Q: What chemical problem does this site pose for an antibody?

A: The target, a STAS domain-containing protein from an unclassified Rhodococcus, presents a patch where leucine, isoleucine and valine mix with both acidic and basic side chains. A binder has to cover greasy surface without stranding charges or backbone polar groups.

Q: Target sequence: MTSHTPSTDQLPISFTIDAPVTGSPTLTVHGDVDLVTAFEFETALRHRLAVSALVLDLGGVEFFSSAGVTAIENALAESPHAIDSVIAPSMRVRRTLGVLELDRLVPITVGE

Starting antibody Fv: VH: EVQLVESGGGLVQPGGSLRLSCAASGFDLDEYTVHWVRQAPGKGLEWVASINTVLDRTSYADSVKGRFTISADTSKNTAYLQMNSLRAEDTAVYYCARQEFNYLDYWGQGTLVTVSS VL: DIQMTQSPSSLSASVGDRVTITCRASQSFFRQIAWYQQKPGKAPKLLIYSTNTLQSGVPSRFSGSRSGTDFTLTISSLQPEDFATYYCQQRNYYPFTFGQGTKVEIK

The predicted pose of the binder on its target:
Amino acid sequence: MTSHTPSTDQLPISFTIDAPVTGSPTLTVHGDVDLVTAFEFETALRHRLAVSALVLDLGGVEFFSSAGVTAIENALAESPHAIDSVIAPSMRVRRTLGVLELDRLVPITVGE
Amino acid sequence: EVQLVESGGGLVQPGGSLRLSCAASGFDLDEYTVHWVRQAPGKGLEWVASINTVLDRTSYADSVKGRFTISADTSKNTAYLQMNSLRAEDTAVYYCARQEFNYLDYWGQGTLVTVSS
Amino acid sequence: DIQMTQSPSSLSASVGDRVTITCRASQSFFRQIAWYQQKPGKAPKLLIYSTNTLQSGVPSRFSGSRSGTDFTLTISSLQPEDFATYYCQQRNYYPFTFGQGTKVEIK
């Protein structure tokens, strides 16, 4: 048995959704997007894009690998709706997103 | 009010060079992607190049790759298109335009480039 | 690249006519497009984004719709100021590509 209650374990990735009065809802990603988390990331995208277009907020993401780009490609290929924009993450991750050419798939903006 | 103003067009001989400017006001170039789109006389719109300052990426149409260079000076809020090794088929009105999401919501009035002997 | 094939290339119409312009995407994954209006000697102007949303200040006689990979711009009752060339543009995938244009002329 454990010697403590594991009540506060952080999920490796999680999501929140904020649906404004007008415009597309925002899906905010919490955690990193890598080989371990890419399936959950893709699943969340597919679920939301089946219902509506969305804004994808990566503002809090500190790591985003090529598995994340593949997840976005896969979700868009099968979904009836689009990602309207991606809110860009930290400068370090932006450099990686530039190397991965994410802007070929989705628009990139700076969050307010 | 968002505005884009192109300048630097003119008459140039084949093989020559020209530098276009796109002065932006009402928004910051360090937050938006800017595009160059051209239109040959009597023809449709052709995308030429883009600069995404957020990701530090540039992209070019195959027809201009290796000859044209897009750049930006965010301190002057101005984008540039350096056009080298110009050909007759580069003759066009050159527009700069701002990208909002996946569409071009503001366009300049264009600057004419004529490549002729 | 995603190709946008626009039809017709030109049409003649009278004031009050209903006008329909079609733009077909080369791939089934294309979801959203924009429409632009261009008058002679002027820059293009955004009319419709996200397939069917009117840009601010665009009259309600303009509308956009979609069926599969076919996207349609409709002008319900053509006005004198609507004689122009119209371009579609794919918005979901880079690089941006434009249709060839449809010139709407007075009959």
């Amino acid at each position: 048995m454990t010697s403590h209650t594991p009540s506060t374990d952080q999920l490796p990735i999680s999501f929140t959704i904020d649906a404004p009065v007008t415009g597309s809802p925002t899906l905010t990603v919490h955690g990193d997007v890598d080989l371990v988390t890419a399936f959950e990331f893709e699943t969340a995208l597919r679920h939301r894009l089946a219902v509506s277009a969305l804004v994808l907020d990566l503002g809090g993401v500190e790591f985003f690998s090529s598995a994340g780009v593949t997840a976005i490609e896969n979700a868009l290929a099968e979904s009836p709706h689009a990602i309207d924009s991606v809110i860009a993450p930290s400068m370090r991750v932006r450099r990686t997103l530039g190397v991965l050419e994410l802007d070929r798939l989705v628009p990139i903006t700076v969050g307010e | 009010e968002v505005q884009l103003v192109e300048s630097g067009g003119g008459l140039v001989q084949p093989g020559g060079s020209l530098r276009l400017s796109c002065a932006a006001s009402g928004f910051d170039l360090d937050e938006y992607t800017v595009h160059w789109v051209r239109q040959a006389p009597g023809k449709g719109l052709e995308w030429v190049a883009s600069i995404n300052t957020v990701l530090d990426r540039t992209s070019y149409a195959d027809s201009v790759k290796g000859r044209f260079t897009i750049s930006a000076d965010t301190s002057k809020n101005t984008a540039y298109l350096q056009m080298n090794s110009l050909r007759a088929e580069d003759t066009a009105v050159y527009y700069c335009a701002r990208q909002e999401f996946n569409y071009l919501d503001y366009w300049g009035q264009g600057t004419l480039v004529t490549v002729s002997s | 690249d995603i190709q946008m094939t626009q039809s017709p290339s030109s049409l003649s119409a009278s004031v009050g006519d209903r006008v329909t312009i079609t733009c077909r995407a080369s791939q089934s994954f294309f979801r959203q497009i924009a429409w632009y209006q261009q008058k002679p000697g002027k820059a293009p102007k955004l009319l419709i984004y996200s397939t069917n949303t009117l840009q601010s200040g665009v009259p309600s006689r303009f509308s956009g719709s979609r069926s599969g990979t076919d996207f349609t711009l409709t002008i319900s009752s053509l006005q004198p100021e609507d004689f122009a060339t119209y371009y579609c543009q794919q918005r979901n995938y880079y690089p941006f590509t434009f249709g060839q244009g449809t010139k709407v002329e007075i009959k």

What is the evidence?

A: Every structure and outcome here is computed, with nothing measured in a lab. Numbering runs sequentially along each chain, without an antibody numbering scheme.

Q: The first trial is light-chain Arg31Lys, where the arginine hydrogen-bonds to the backbone of target Leu76. What happens?

A: Predicted affinity is higher, making this the current lead. Lysine keeps that bond, adds one to the backbone of target Ser79, and lies against target Pro80, His81 and Ala82. Its compact charged tip probably suits this loop better. Elsewhere, heavy-chain Glu31 is no longer near the like-charged target Glu112.

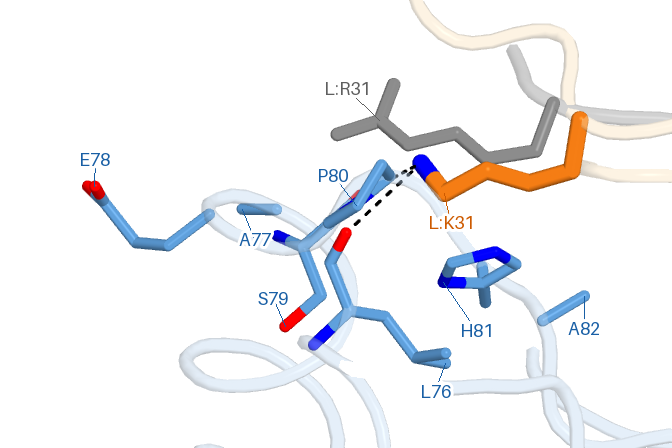
Light-chain Arg31Lys, old side chain gray and new orange, with target residues Leu76 through Ala82 in blue. Here and below, any dashes link polar atoms that lie close in one sampled model; the text goes by what most predictions agree on, which may be fewer bonds.

Q: Light-chain Asn92 grazes target Leu105. What about Asn92Tyr?

A: Predicted affinity is much lower than the current lead's, and no reliable binding pose emerges. There may be no room for a ring.

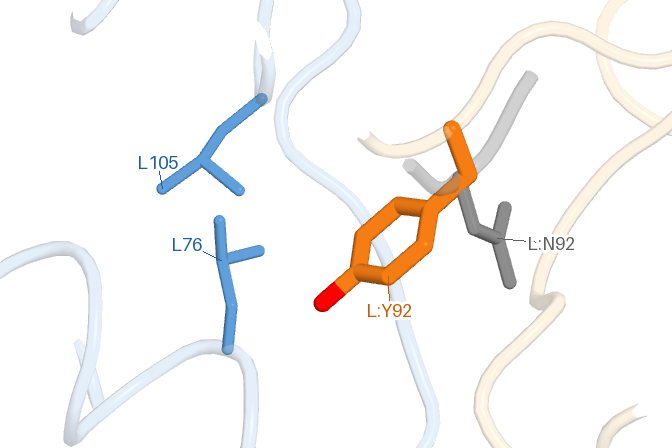
Light-chain Asn92Tyr with target Leu76 and Leu105.

Q: Light-chain Arg91 hydrogen-bonds to the backbone of target Asp103. How does Arg91Leu fare?

A: It has far lower predicted affinity and an uncertain pose. Leucine's side chain cannot donate that bond, a likely cause.

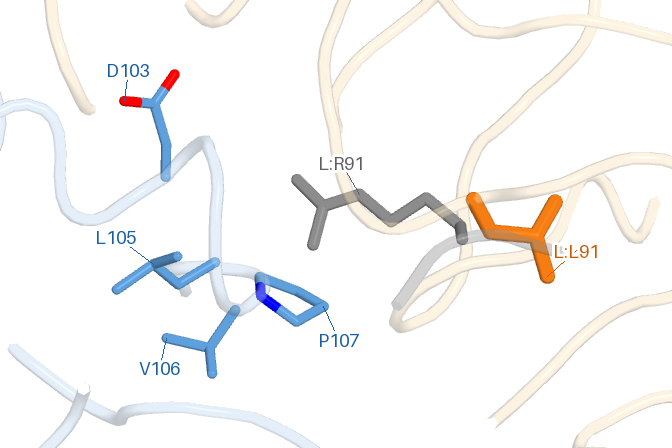
Light-chain Arg91Leu with target Asp103, Leu105, Val106 and Pro107.

Q: Heavy-chain Glu31 rests against target Val110. And Glu31Asp?

A: Predicted affinity is sharply lower, with no dependable pose. The charge is unchanged, so reach may matter.

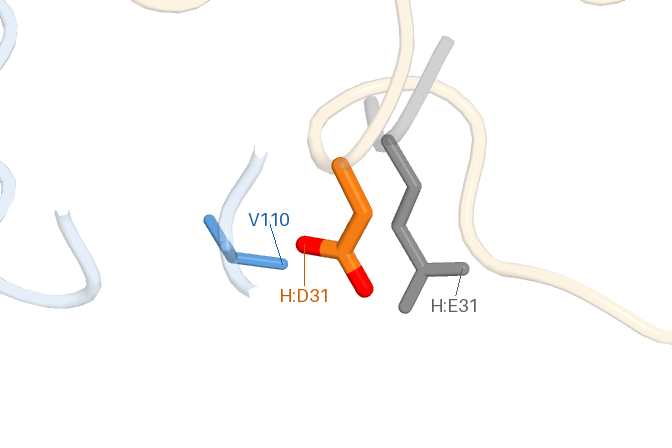
Heavy-chain Glu31Asp with target Val110.

Q: Heavy-chain Leu55 nestles among target Arg94, Leu97, Gly98, Asp103 and Ile108, while heavy-chain Asn102 touches target Pro107. What do Leu55Ser and Asn102Met do together?

A: The pair gives much lower predicted affinity and no settled pose. Serine could leave the leucine's niche underfilled, but either edit may be responsible.

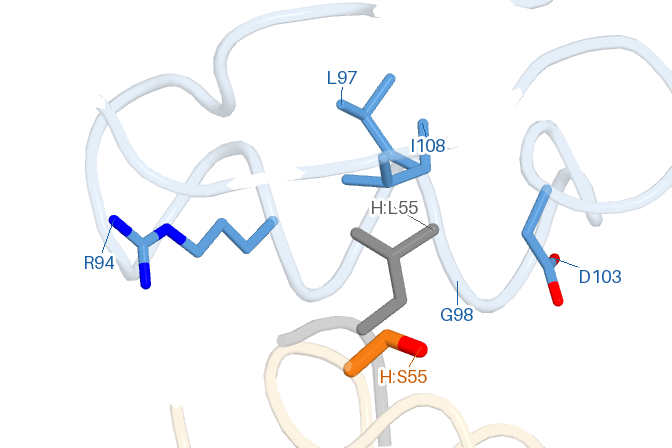
Heavy-chain Leu55Ser laid onto the earlier pose, with target Arg94, Leu97, Gly98, Asp103 and Ile108.

Q: Another trial pairs heavy-chain Phe101Thr with light-chain Phe29Met. The first ring covers target Asp84 and Ser85; the second has no steady target contact. The result?

A: Predicted affinity is lower, and the pose is unresolved. Losing the heavy-chain ring's broad surface could matter, though the two edits cannot be separated.

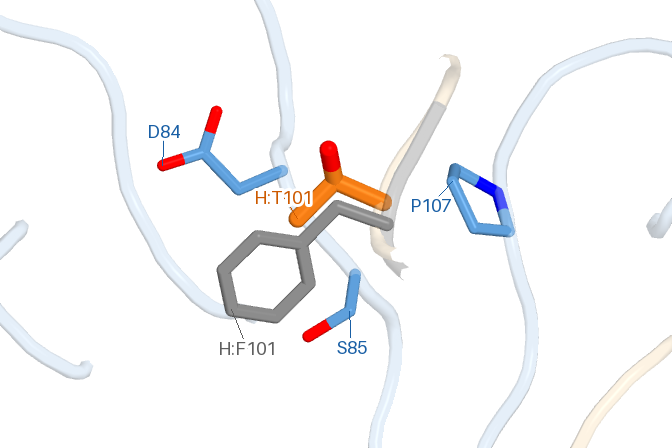
Heavy-chain Phe101Thr with target Asp84, Ser85 and Pro107.

Q: What about heavy-chain Leu55Gln, in the niche between target Arg94 and Ile108?

A: Far lower affinity is predicted, without a trustworthy pose. Glutamine is close in size, so its polar amide probably suits a spot that packs a hydrocarbon poorly.

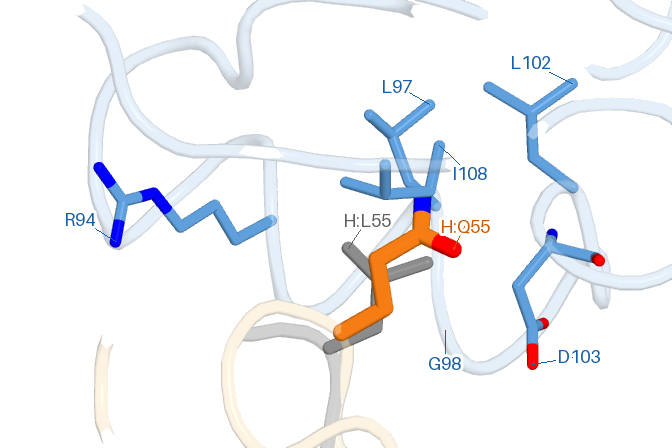
Heavy-chain Leu55Gln laid onto the earlier pose, with target Arg94, Leu97, Gly98, Asp103 and Ile108.

Q: And heavy-chain Leu55Tyr, replacing the same packed leucine?

A: Again predicted affinity is much lower and the pose unclear. With smaller, more polar and larger replacements all faring poorly, the niche seems to select for both shape and greasiness.

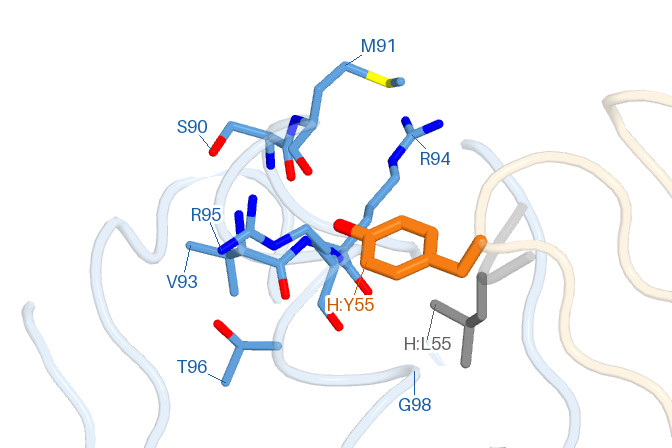
Heavy-chain Leu55Tyr laid onto the earlier pose, with target Val93, Arg94, Arg95 and Gly98.

Q: Heavy-chain Glu31Leu changes the glutamate touching target Val110. How does that go?

A: Predicted affinity ends up far lower, with no firm pose. A greasy neighbor for valine is not enough. Since aspartate also does poorly, glutamate's length and charge may both count, although the contacts show no charged partner.

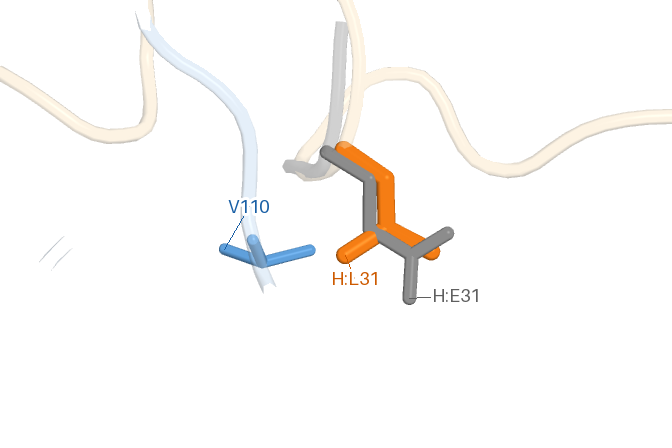
Heavy-chain Glu31Leu laid onto the earlier pose, with target Val110.

Q: Light-chain Phe29 makes no steady target contact. What does Phe29Ile do?

A: It leaves predicted affinity much lower and the pose in doubt. Contacts do not explain this; the ring may support the loop carrying light-chain Lys31.

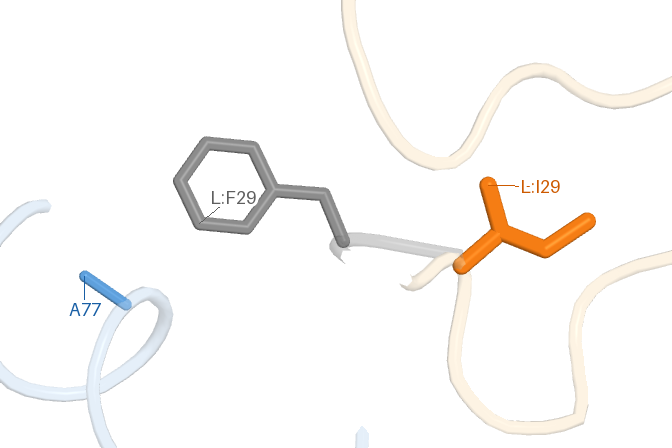
Light-chain Phe29Ile laid onto the earlier pose, with target Ala77.

Q: Suppose heavy-chain Glu31Leu, beside target Val110, joins light-chain Tyr94Pro, where the tyrosine leans on target Arg104?

A: Predicted affinity is far lower, with no reliable pose. Glu31Leu does that alone, so proline's effect is unknown.

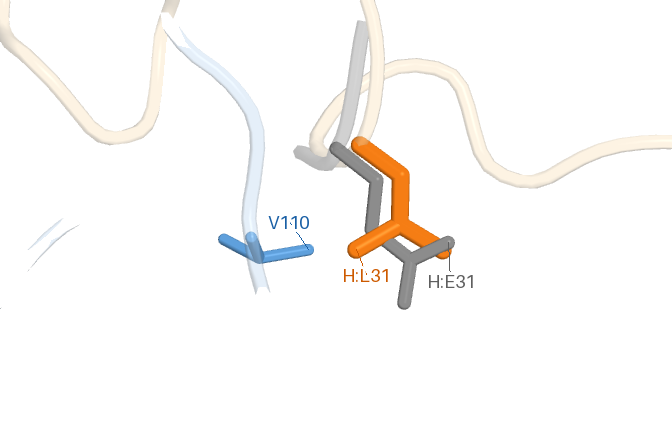
Heavy-chain Glu31Leu laid onto the earlier pose, with target Val110.

Q: Light-chain Ile33 has no consistent contact with the target. What about Ile33Val?

A: Higher affinity is predicted, and this becomes the current lead, retaining light-chain Lys31. Valine makes no steady contact either, so the interface offers no explanation. Removing one carbon might let its loop settle differently.

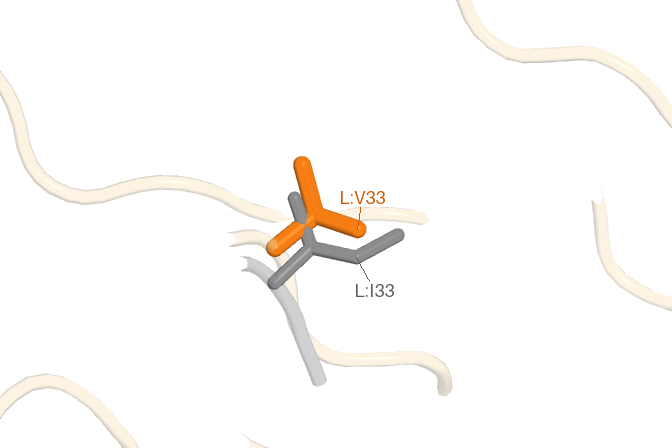
Light-chain Ile33Val, with no target residue near enough to draw.

Q: Heavy-chain Val54 touches target Arg94 and Val110. Light-chain Tyr93 hydrogen-bonds to target Glu73 and lies against target Leu105. How do Val54Phe and Tyr93Gly fare together?

A: Predicted affinity is much lower than the current lead's. Phenylalanine adds contact with target Ile108 and Thr109, while glycine trades the tyrosine's contacts for a backbone-to-backbone hydrogen bond with target Arg104. Heavy-chain Arg57 gains a hydrogen bond to the backbone of target Gly98 but stops packing against it, and heavy-chain Leu55 slips off target Leu97 and Gly98. The lost packing may outweigh the additions.

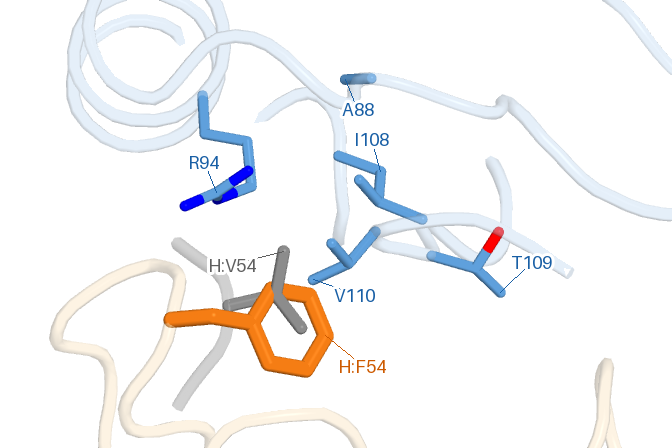
Heavy-chain Val54Phe with target Arg94, Ile108, Thr109 and Val110.

Q: And light-chain Tyr93Gly alone, at the position touching target Glu73 and Leu105?

A: Predicted affinity is far lower, with no dependable pose, so this edit could account for the previous result. Glycine removes both hydroxyl and ring, and may loosen the loop.

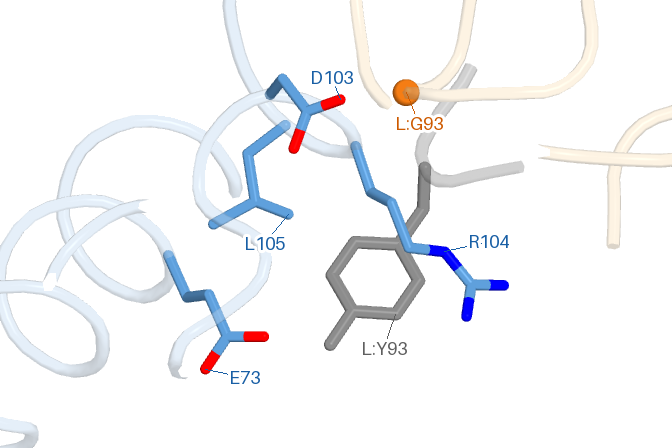
Light-chain Tyr93Gly laid onto the earlier pose, with target Glu73, Asp103, Arg104 and Leu105.

Q: Heavy-chain Asp30 only brushes target Val110. What does Asp30Pro give?

A: Much lower predicted affinity and an unsettled pose. So faint a contact explains little; proline may distort the loop holding heavy-chain Glu31.

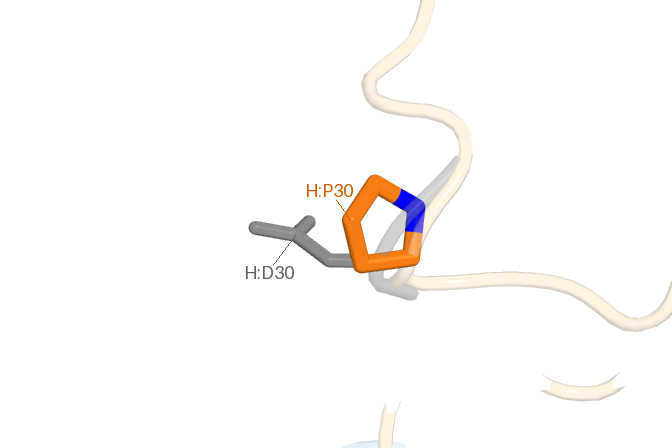
Heavy-chain Asp30Pro laid onto the earlier pose, with no target residue near enough to draw.

Q: What if heavy-chain Leu55Tyr, in the niche by target Ile108, accompanies light-chain Tyr94Pro, next to target Arg104?

A: Predicted affinity is sharply lower and the pose uncertain. Leu55Tyr alone does as much on the earlier lead, so proline's role stays open.

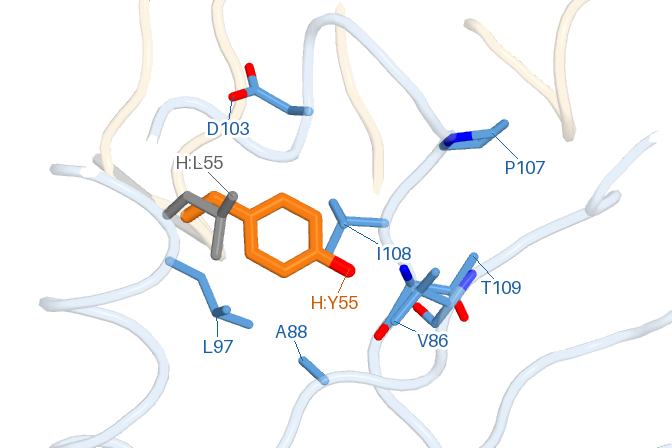
Heavy-chain Leu55Tyr laid onto the earlier pose, with target Leu97, Asp103, Pro107 and Ile108.

Q: Heavy-chain Glu31 touches target Val110, and heavy-chain Asn52 skims target Asp103 and Ile108. How about Glu31Asp with Asn52Arg?

A: Together they have far lower predicted affinity and no clear pose. Arginine could in principle pair with target Asp103, but Glu31Asp is already costly alone, so arginine cannot be judged.

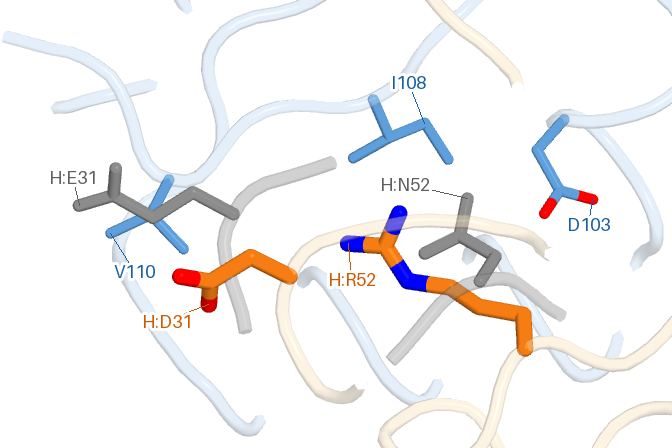
Heavy-chain Asn52Arg and Glu31Asp with target Asp103, Ile108 and Val110.

Q: Heavy-chain Val54 sits against target Arg94 and Val110, and heavy-chain Asp56 has no steady contact. What do Val54Phe and Asp56Gly do?

A: Predicted affinity is higher, and both edits enter the current lead. Phenylalanine keeps both contacts, reaches target Ile108, and hydrogen-bonds through its backbone to target Arg94. Glycine makes no steady contact, and heavy-chain Leu55 loses touch with target Leu97. The ring may cover more greasy surface while glycine eases the turn, but neither edit is tested alone.

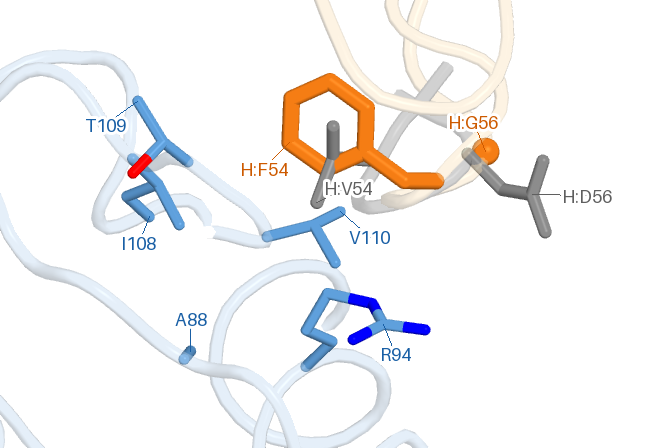
Heavy-chain Val54Phe and Asp56Gly with target Arg94, Ile108, Thr109 and Val110.

Q: Which design is best overall?

A: That one, carrying light-chain Arg31Lys and Ile33Val with heavy-chain Val54Phe and Asp56Gly. Its predicted affinity is far higher than the starting design's, though confidence in the modelled interface is only moderate.

Its sequence: VH: EVQLVESGGGLVQPGGSLRLSCAASGFDLDEYTVHWVRQAPGKGLEWVASINTFLGRTSYADSVKGRFTISADTSKNTAYLQMNSLRAEDTAVYYCARQEFNYLDYWGQGTLVTVSS VL: DIQMTQSPSSLSASVGDRVTITCRASQSFFKQVAWYQQKPGKAPKLLIYSTNTLQSGVPSRFSGSRSGTDFTLTISSLQPEDFATYYCQQRNYYPFTFGQGTKVEIK

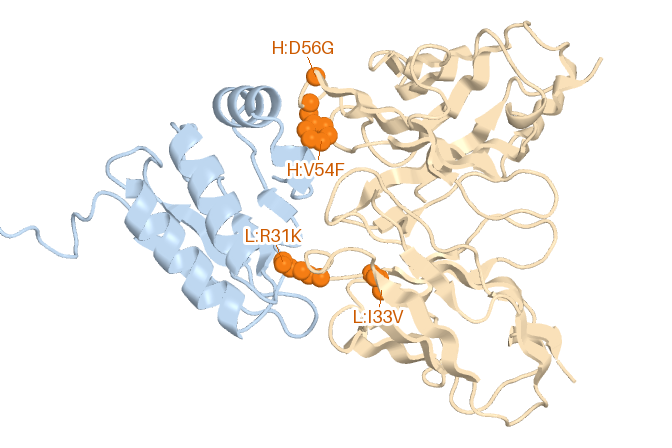
The whole final complex, target pale blue and binder pale orange, with side chains that differ from the start as orange spheres.

Q: So what does this target want from a binder?

A: The predictions favor hydrophobic cover around target Arg94, Ile108 and Val110: leucine at heavy-chain 55 and, paired with glycine at 56, phenylalanine at 54. Beside these, heavy-chain Arg57, never varied, forms modelled salt bridges with target Glu101 and Asp103. Heavy-chain Glu31 is preferred at target Val110, and heavy-chain Phe101 covers target Asp84 and Ser85.

They also favor positive hydrogen-bond donors facing the target's backbone: light-chain Lys31 at target Leu76 and Ser79, and light-chain Arg91 at target Asp103. Light-chain Tyr93 appears worth keeping, and light-chain Tyr94 lies against target Arg104. Away from direct contact, light-chain Phe29 and Val33 are preferred.

The predictions argue against polar or bulky replacements for heavy-chain Leu55, shortening or neutralizing heavy-chain Glu31, proline at heavy-chain 30, tyrosine at light-chain 92, and stripping light-chain 91 or 93 of its hydrogen-bonding side chain.